# Nanobody variants against a Streptomyces ANTAR domain-containing protein

Target sequence: MPGATTPCEERRLLTAGDSARNVDLVAEVLELRSENVELNKALSSRAVIDQARGMVMALAPCSSAPAWGLLVEVSQHCNVKLREVAAALVATTEGEPLPRQMQRELRRALRRLNDRR

Starting nanobody, numbered sequentially along the chain: QVQLVESGGGLVQPGGSLRLSCAASGFLIGSYIVTWVRQAPGKGPEWIAVIWGDIPLNRTDSTKGRFTISRDNAKNTLYLQMTSLKPEDTALYYCAKLREVVDSLYVQYRGPGTQVTVSS

In silico complex, binder last:
Amino acid sequence: MPGATTPCEERRLLTAGDSARNVDLVAEVLELRSENVELNKALSSRAVIDQARGMVMALAPCSSAPAWGLLVEVSQHCNVKLREVAAALVATTEGEPLPRQMQRELRRALRRLNDRR
Amino acid sequence: QVQLVESGGGLVQPGGSLRLSCAASGFLIGSYIVTWVRQAPGKGPEWIAVIWGDIPLNRTDSTKGRFTISRDNAKNTLYLQMTSLKPEDTALYYCAKLREVVDSLYVQYRGPGTQVTVSS
């Protein structure tokens, strides 16, 4: 009695299973792409903070802990995220001026760092 | 085409003064990190001063208080005002445009330099 079920029923079941599997695969691809975007964003954020810290270490000059403290100080006084301060500092090597408030807070932070030495 | 050309060097007696100039073309010095470096015979390069944004920073204790870095954005020119010159200040002085690469600031462009000789 295998032939009692019509090819249409088997094709319908296989088609329904294939369509459901295709929808699941598309959803999985979209989820993986979203996760990939978020991971790349997190890696990029840490990289720019490390770059800015290195700039402060070279330019002040100072060691790593005071450089990190300077970045935090500017972030707090400007009320902007640490990553945004770092990105702005790195951008000065590419021809972008600092926002006016950040320029003032950087100057003050560098002066305080120099006075403690 | 980026070009940096130093001038204002020469022979000067101890205690004298000089102003070095660095004329830049191909970029706006007001928008980048620019610095003065000196190199005495038989010695490595020495960072003297840098401007970051509009913030002058002295990097060498032996010249602090005697050397002042500044710039004129309208003339696209960097300056080093030197006073109370000593024989140990004898060196080739050059300006440089810096770039950040990974974990280091790197000299992207420099000029040929101008000689400063402090001698009796």

All structures and outcomes here are computed predictions, untested by experiment.

## Round 1

Lysine in place of the binder's Tyr32, with valine in place of Asp54: good idea or bad idea for binding?

Prediction: Bad idea; expected binding drops sharply. Tyr32 in CDR1 rests against target Thr93, Glu94 and Gly95, while Asp54 in CDR2 hydrogen-bonds to target Gln103 and forms a salt bridge with Arg107. The variant cannot be placed reliably, and neither mutation can be blamed alone.

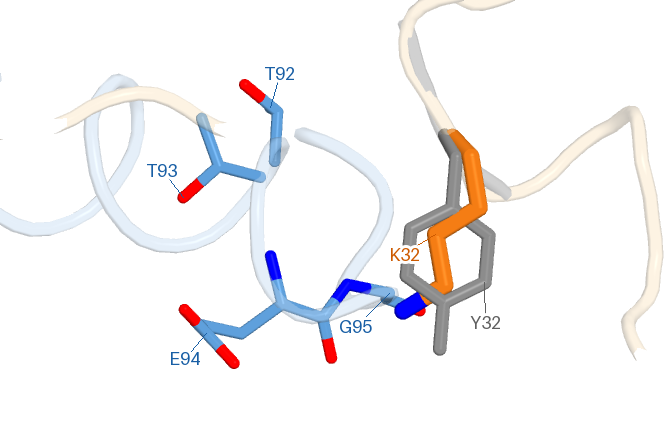
Lysine in place of Tyr32, overlaid on the earlier pose near target Thr93, Glu94 and Gly95, with the old side chain gray, the new orange and the target blue. Throughout, dashed lines are the polar contacts of just the one model drawn; the text counts only contacts that most of the models share.

## Round 2

Is the interaction likely to be reinforced by asparagine in place of binder Arg59?

Prediction: No, likely severely undermined. This CDR2 arginine hydrogen-bonds to the backbone of target Ala58 and leans on Pro61. Asparagine may be too short to do either, though no dependable binding arrangement emerges to confirm this.

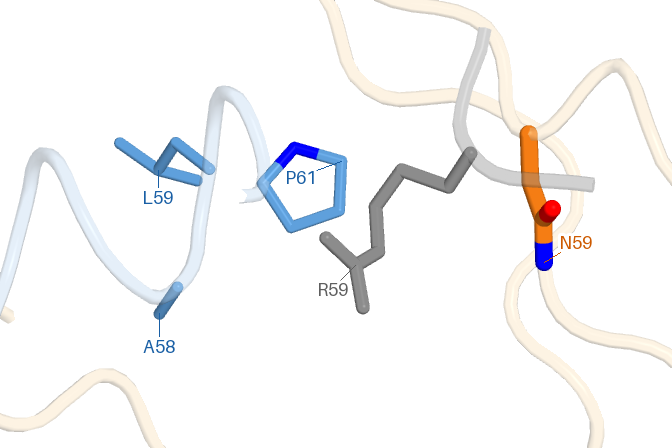
Asparagine in place of Arg59, overlaid on the earlier pose near target Ala58, Leu59 and Pro61.

## Round 3

Does tyrosine in place of binder Asp54, with leucine in place of Arg59, leave binding intact?

Prediction: No, modelled binding is greatly impaired, and the binder's placement becomes uncertain. Tyrosine lacks the charge to pair with target Arg107, and leucine's side chain cannot hydrogen-bond to target Ala58. Either loss could contribute.

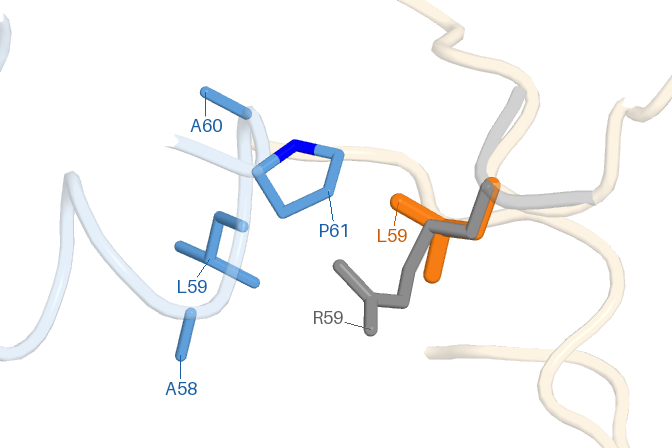
Leucine in place of Arg59, overlaid on the earlier pose near target Ala58 through Pro61.

## Round 4

Serine in place of binder Asp103: good idea or bad idea?

Prediction: Good idea; predicted affinity rises. The CDR3 aspartate has no stable partner, whereas serine grazes target Asp50, Gln51 and Gly54. With contacts so light, the benefit may come from removing a negative charge near target Asp50. This variant becomes the incumbent.

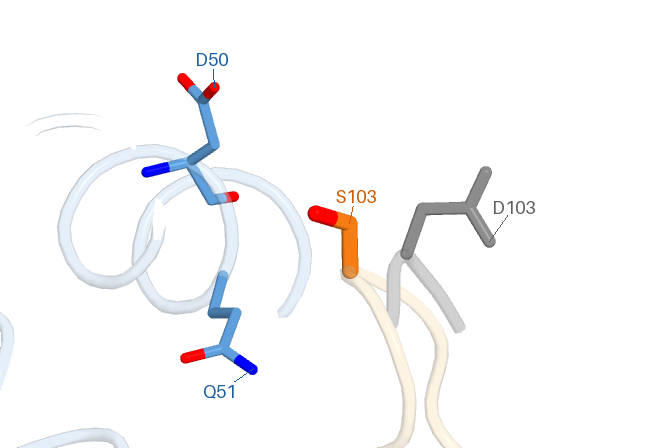
Serine in place of Asp103, beside target Asp50 and Gln51.

## Round 5

Is the interaction likely to be reinforced by leucine in place of binder Ser31 and phenylalanine in place of Ile55?

Prediction: No, likely much weakened. Ser31 in CDR1 meets target Gly95, and Ile55 in CDR2 nestles among target Gln103, Leu106, Arg107 and Leu110. Either larger replacement might crowd its site, but there is no trustworthy complex to inspect.

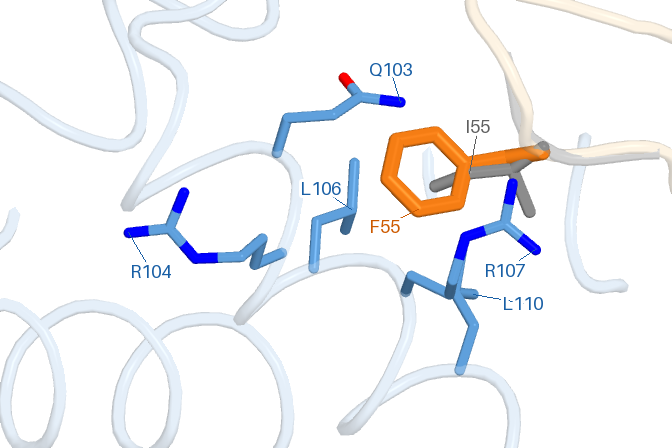
Phenylalanine in place of Ile55, overlaid on the earlier pose near target Gln103, Leu106, Arg107 and Leu110.

## Round 6

Does alanine in place of binder Ser31, with serine in place of Arg59, leave binding intact?

Prediction: No, it impairs computed binding. Alanine still meets target Gly95, but serine loses the hydrogen bond to target Ala58 and only brushes Pro61. Binder Asp54 also stops packing against target Gln103. The contacts implicate position 59, without isolating it.

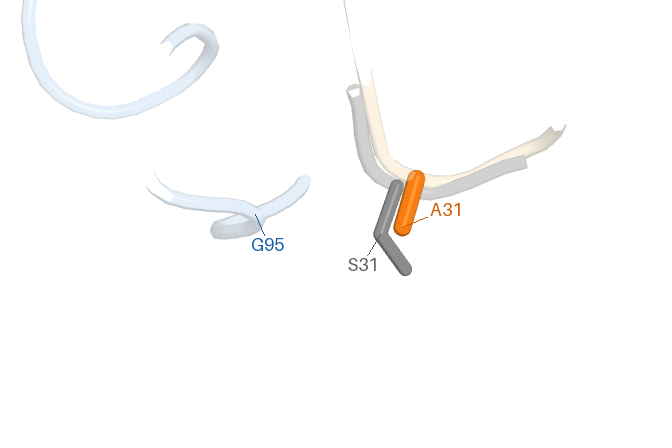
Alanine in place of Ser31, beside target Gly95.

## Round 7

Arginine in place of binder Tyr32, with isoleucine in place of Arg59: good idea or bad?

Prediction: Bad idea; expected binding drops. Arginine keeps target Glu94 and Gly95 but loses Thr93; isoleucine keeps target Pro61 but loses the bond to Ala58. Neighboring contacts in CDR1 and CDR2 also rearrange, so the cause may be shared.

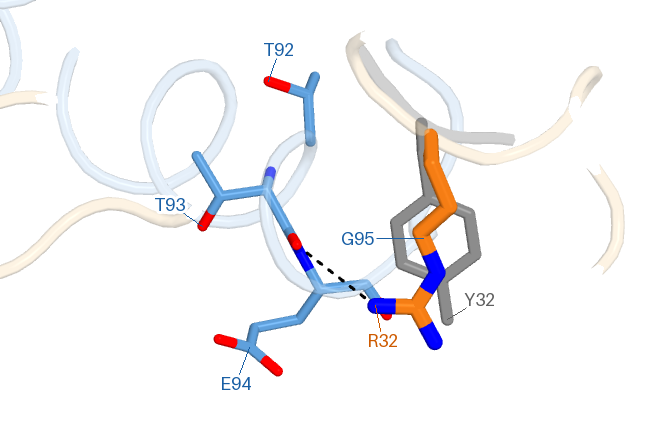
Arginine in place of Tyr32, beside target Thr92 through Gly95.

## Round 8

Is the interaction likely to be reinforced by leucine in place of binder Asp54 and threonine in place of Ser103?

Prediction: No, likely undermined. Leucine still touches target Gln103 but gives up the hydrogen bond there and the salt bridge to Arg107. Threonine loses serine's faint contacts, and binder Glu100 no longer hydrogen-bonds to target Gln51. The missing polar links are a plausible cause, though both mutations may matter.

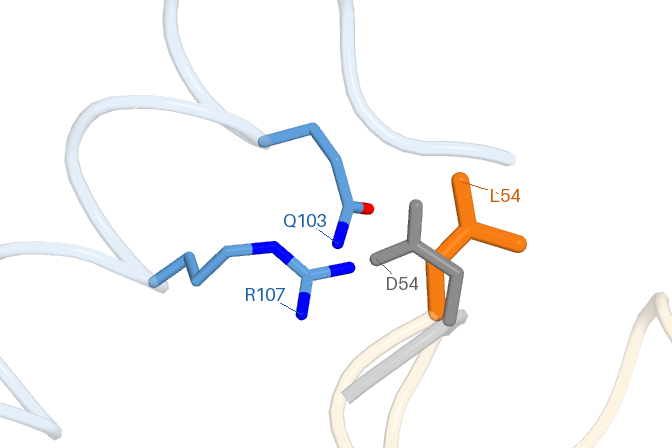
Leucine in place of Asp54, beside target Gln103 and Arg107.

## Round 9

Does lysine in place of binder Ser103 leave binding intact?

Prediction: Yes, modelled binding is essentially untouched. Lysine finds no lasting partner, even with target Asp50 nearby, and binder Asp54 loses its salt bridge without evident net cost. Avoiding a negative charge at binder position 103 may matter more than making contact. The incumbent keeps serine.

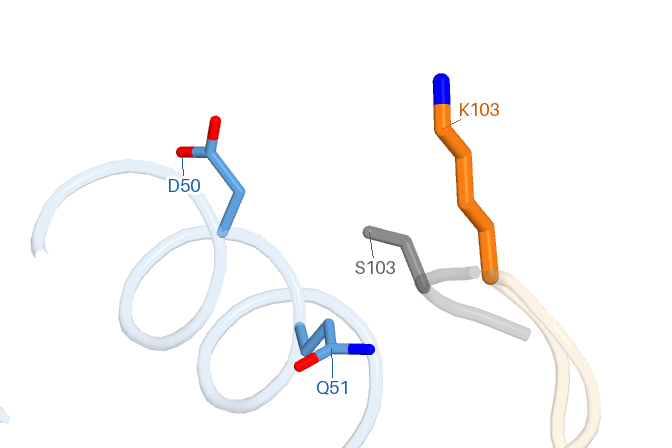
Lysine in place of Ser103, beside target Asp50 and Gln51.

## Round 10

Leucine in place of binder Glu100: good idea or bad idea?

Prediction: Good idea; computed affinity rises. The CDR3 glutamate lies against target Gln51, Met55 and Thr93, hydrogen-bonding to Gln51. Leucine forfeits that bond but keeps those neighbors and adds target Val90. This partly hydrophobic helical surface probably suits a nonpolar side chain better than a charge. Leu100 joins the incumbent.

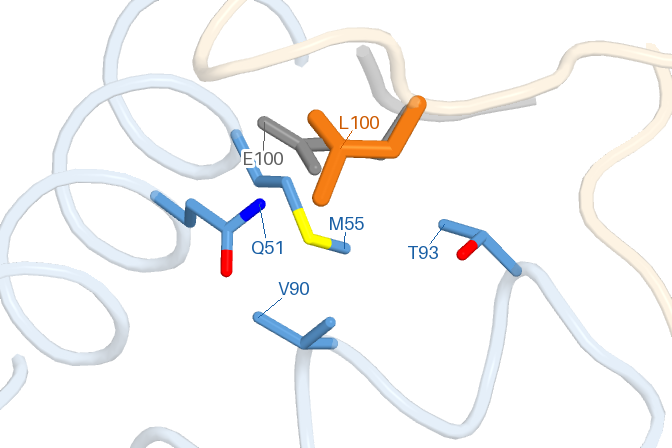
Leucine in place of Glu100, among target Gln51, Met55, Val90 and Thr93.

## Round 11

Is the interaction likely to be reinforced by phenylalanine in place of binder Ile55 and tyrosine in place of Leu100?

Prediction: No, likely badly undermined. Phenylalanine trades target Leu106 for Arg111. Tyrosine retains leucine's partners and adds a hydrogen bond to the backbone of target Gln51, yet binder Tyr32 loses target Thr93 and binder Leu105 loses target Met55. One or both rings may push the surfaces out of alignment.

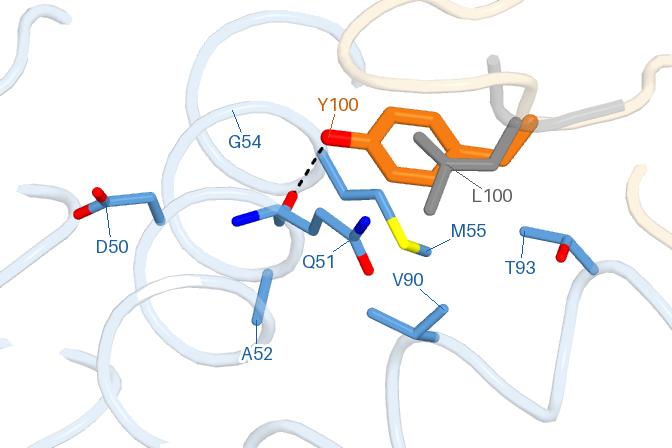
Tyrosine in place of Leu100, among target Gln51, Met55, Val90 and Thr93.

## Round 12

Does methionine in place of binder Val34, with glycine in place of Val102, leave binding intact?

Prediction: Yes, and it improves predicted binding. Position 34 in CDR1 has no consistent target contact before or after, and position 102 in CDR3 keeps its backbone hydrogen bond to target Gln51. Binder Trp47 loses touch with target Leu59. These contacts do not explain the gain, and both mutations enter the incumbent together.

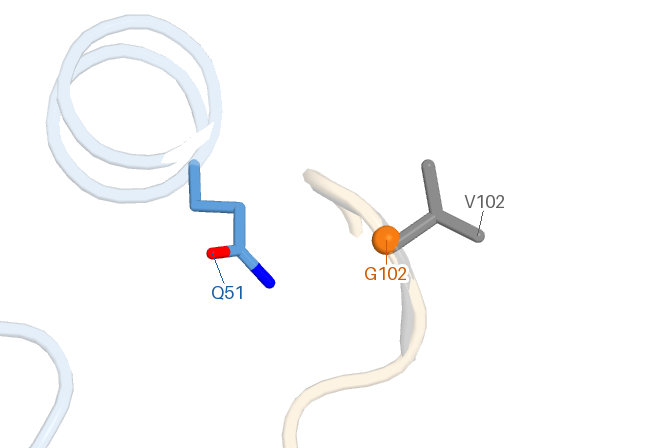
Glycine in place of Val102, beside target Gln51.

## Round 13

Asparagine in place of binder Trp52: good idea or bad?

Prediction: Bad idea; expected binding falls steeply. The CDR2 tryptophan covers target Met55, Val56, Leu59, Leu89, Leu106 and Leu110 and hydrogen-bonds to Thr92. Asparagine keeps only that bond, and binder Asp54 loses its hold on target Gln103 and Arg107. The broad ring appears both to fill a hydrophobic pocket and to position its loop.

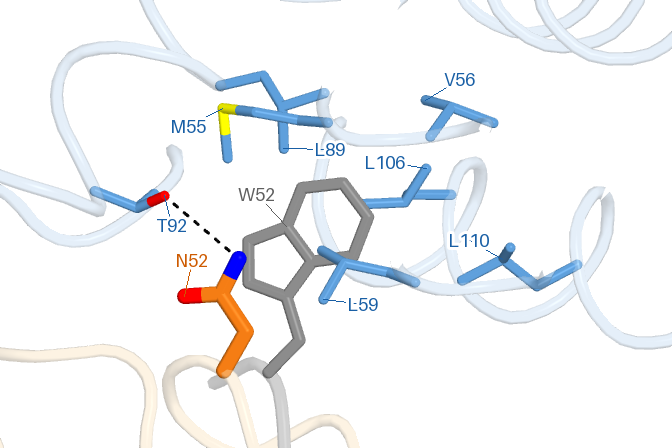
Asparagine in place of Trp52, among target Met55, Val56, Leu59, Leu89, Thr92, Leu106 and Leu110.

## Round 14

Is the interaction likely to be reinforced by serine in place of binder Asn58 and aspartate in place of Gly102?

Prediction: No, likely left as is. Either residue at CDR2 position 58 merely skims target Ala60 and Pro61. Aspartate preserves the backbone bond to target Gln51, and binder Ser103 gains a hydrogen bond to the backbone of target Asp50, without net benefit. The incumbent stays.

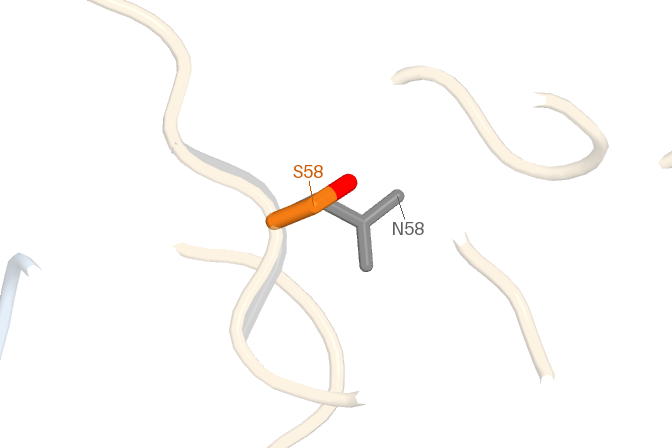
Serine in place of Asn58, with no target residue near enough to draw.

## Round 15

Does alanine in place of binder Ile33 leave binding intact?

Prediction: No, it impairs modelled binding. The CDR1 isoleucine presses against target Leu59, whereas alanine only brushes target Thr92. A lone methyl group seems too short to reach the hydrophobic patch.

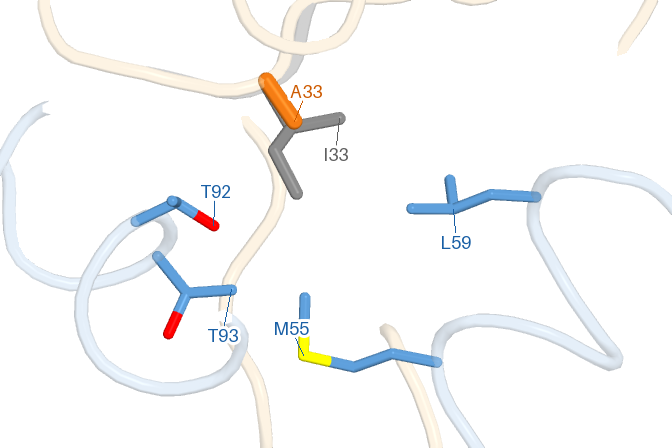
Alanine in place of Ile33, near target Met55, Leu59, Thr92 and Thr93.

## Round 16

Aspartate in place of binder Trp52: good idea or bad idea?

Prediction: Bad idea; computed binding drops sharply, with no convincing placement on the target. Aspartate would probably leave tryptophan's pocket underfilled while bringing a charge among the target's methionine, valine and leucines.

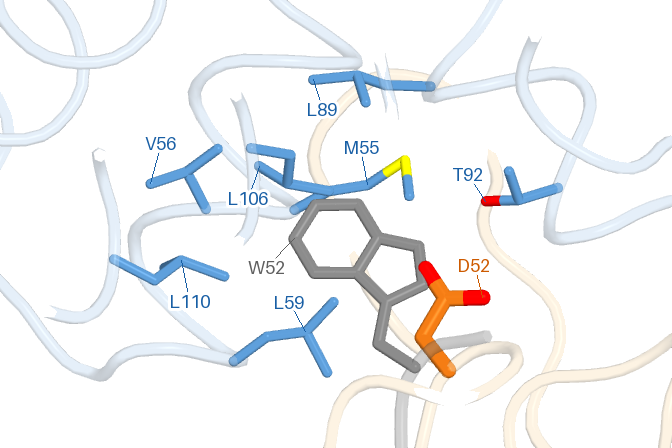
Aspartate in place of Trp52, overlaid on the earlier pose among target Met55, Val56, Leu59, Leu89, Thr92, Leu106 and Leu110.

## What the predictions favor

The best design is the incumbent from round 12: QVQLVESGGGLVQPGGSLRLSCAASGFLIGSYIMTWVRQAPGKGPEWIAVIWGDIPLNRTDSTKGRFTISRDNAKNTLYLQMTSLKPEDTALYYCAKLRLVGSSLYVQYRGPGTQVTVSS

It carries Met34, Leu100, Gly102 and Ser103, has a confidently modelled interface, and is predicted to bind far better than the start.

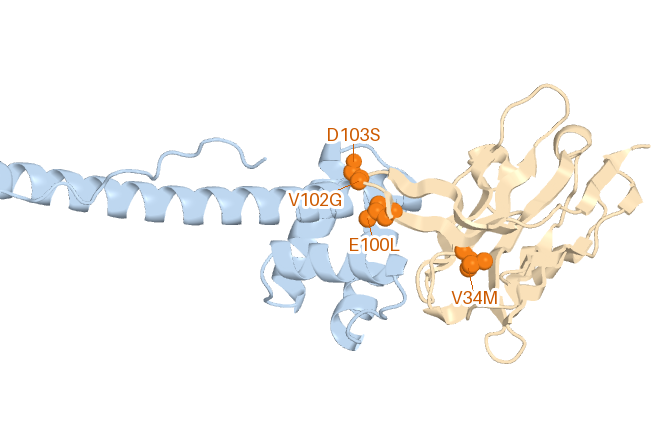
The final complex, with the target pale blue, the binder pale orange and side chains that differ from the start as orange spheres.

The predictions favor a hydrophobic center: binder Trp52 among the target's helices, Ile33, Val50, Leu57 and Leu105 around target Leu59, and binder Ile55 against target Leu106 and Leu110. Beside it, leucine at binder position 100 outperforms glutamate.

At the rim, they favor binder Arg59 reaching the backbone of target Ala58. Keeping binder Ser31, Tyr32 and Asp54 also looks prudent, although these, like Ile55, change only in paired mutations. Binder positions 58 and 102 appear more tolerant, and position 103 accepts serine or lysine.

On the binder, the predictions argue against small polar residues at 52, shorter side chains at 33 or 59, negative charge at 100 or 103 and, less certainly, an aromatic ring at 55.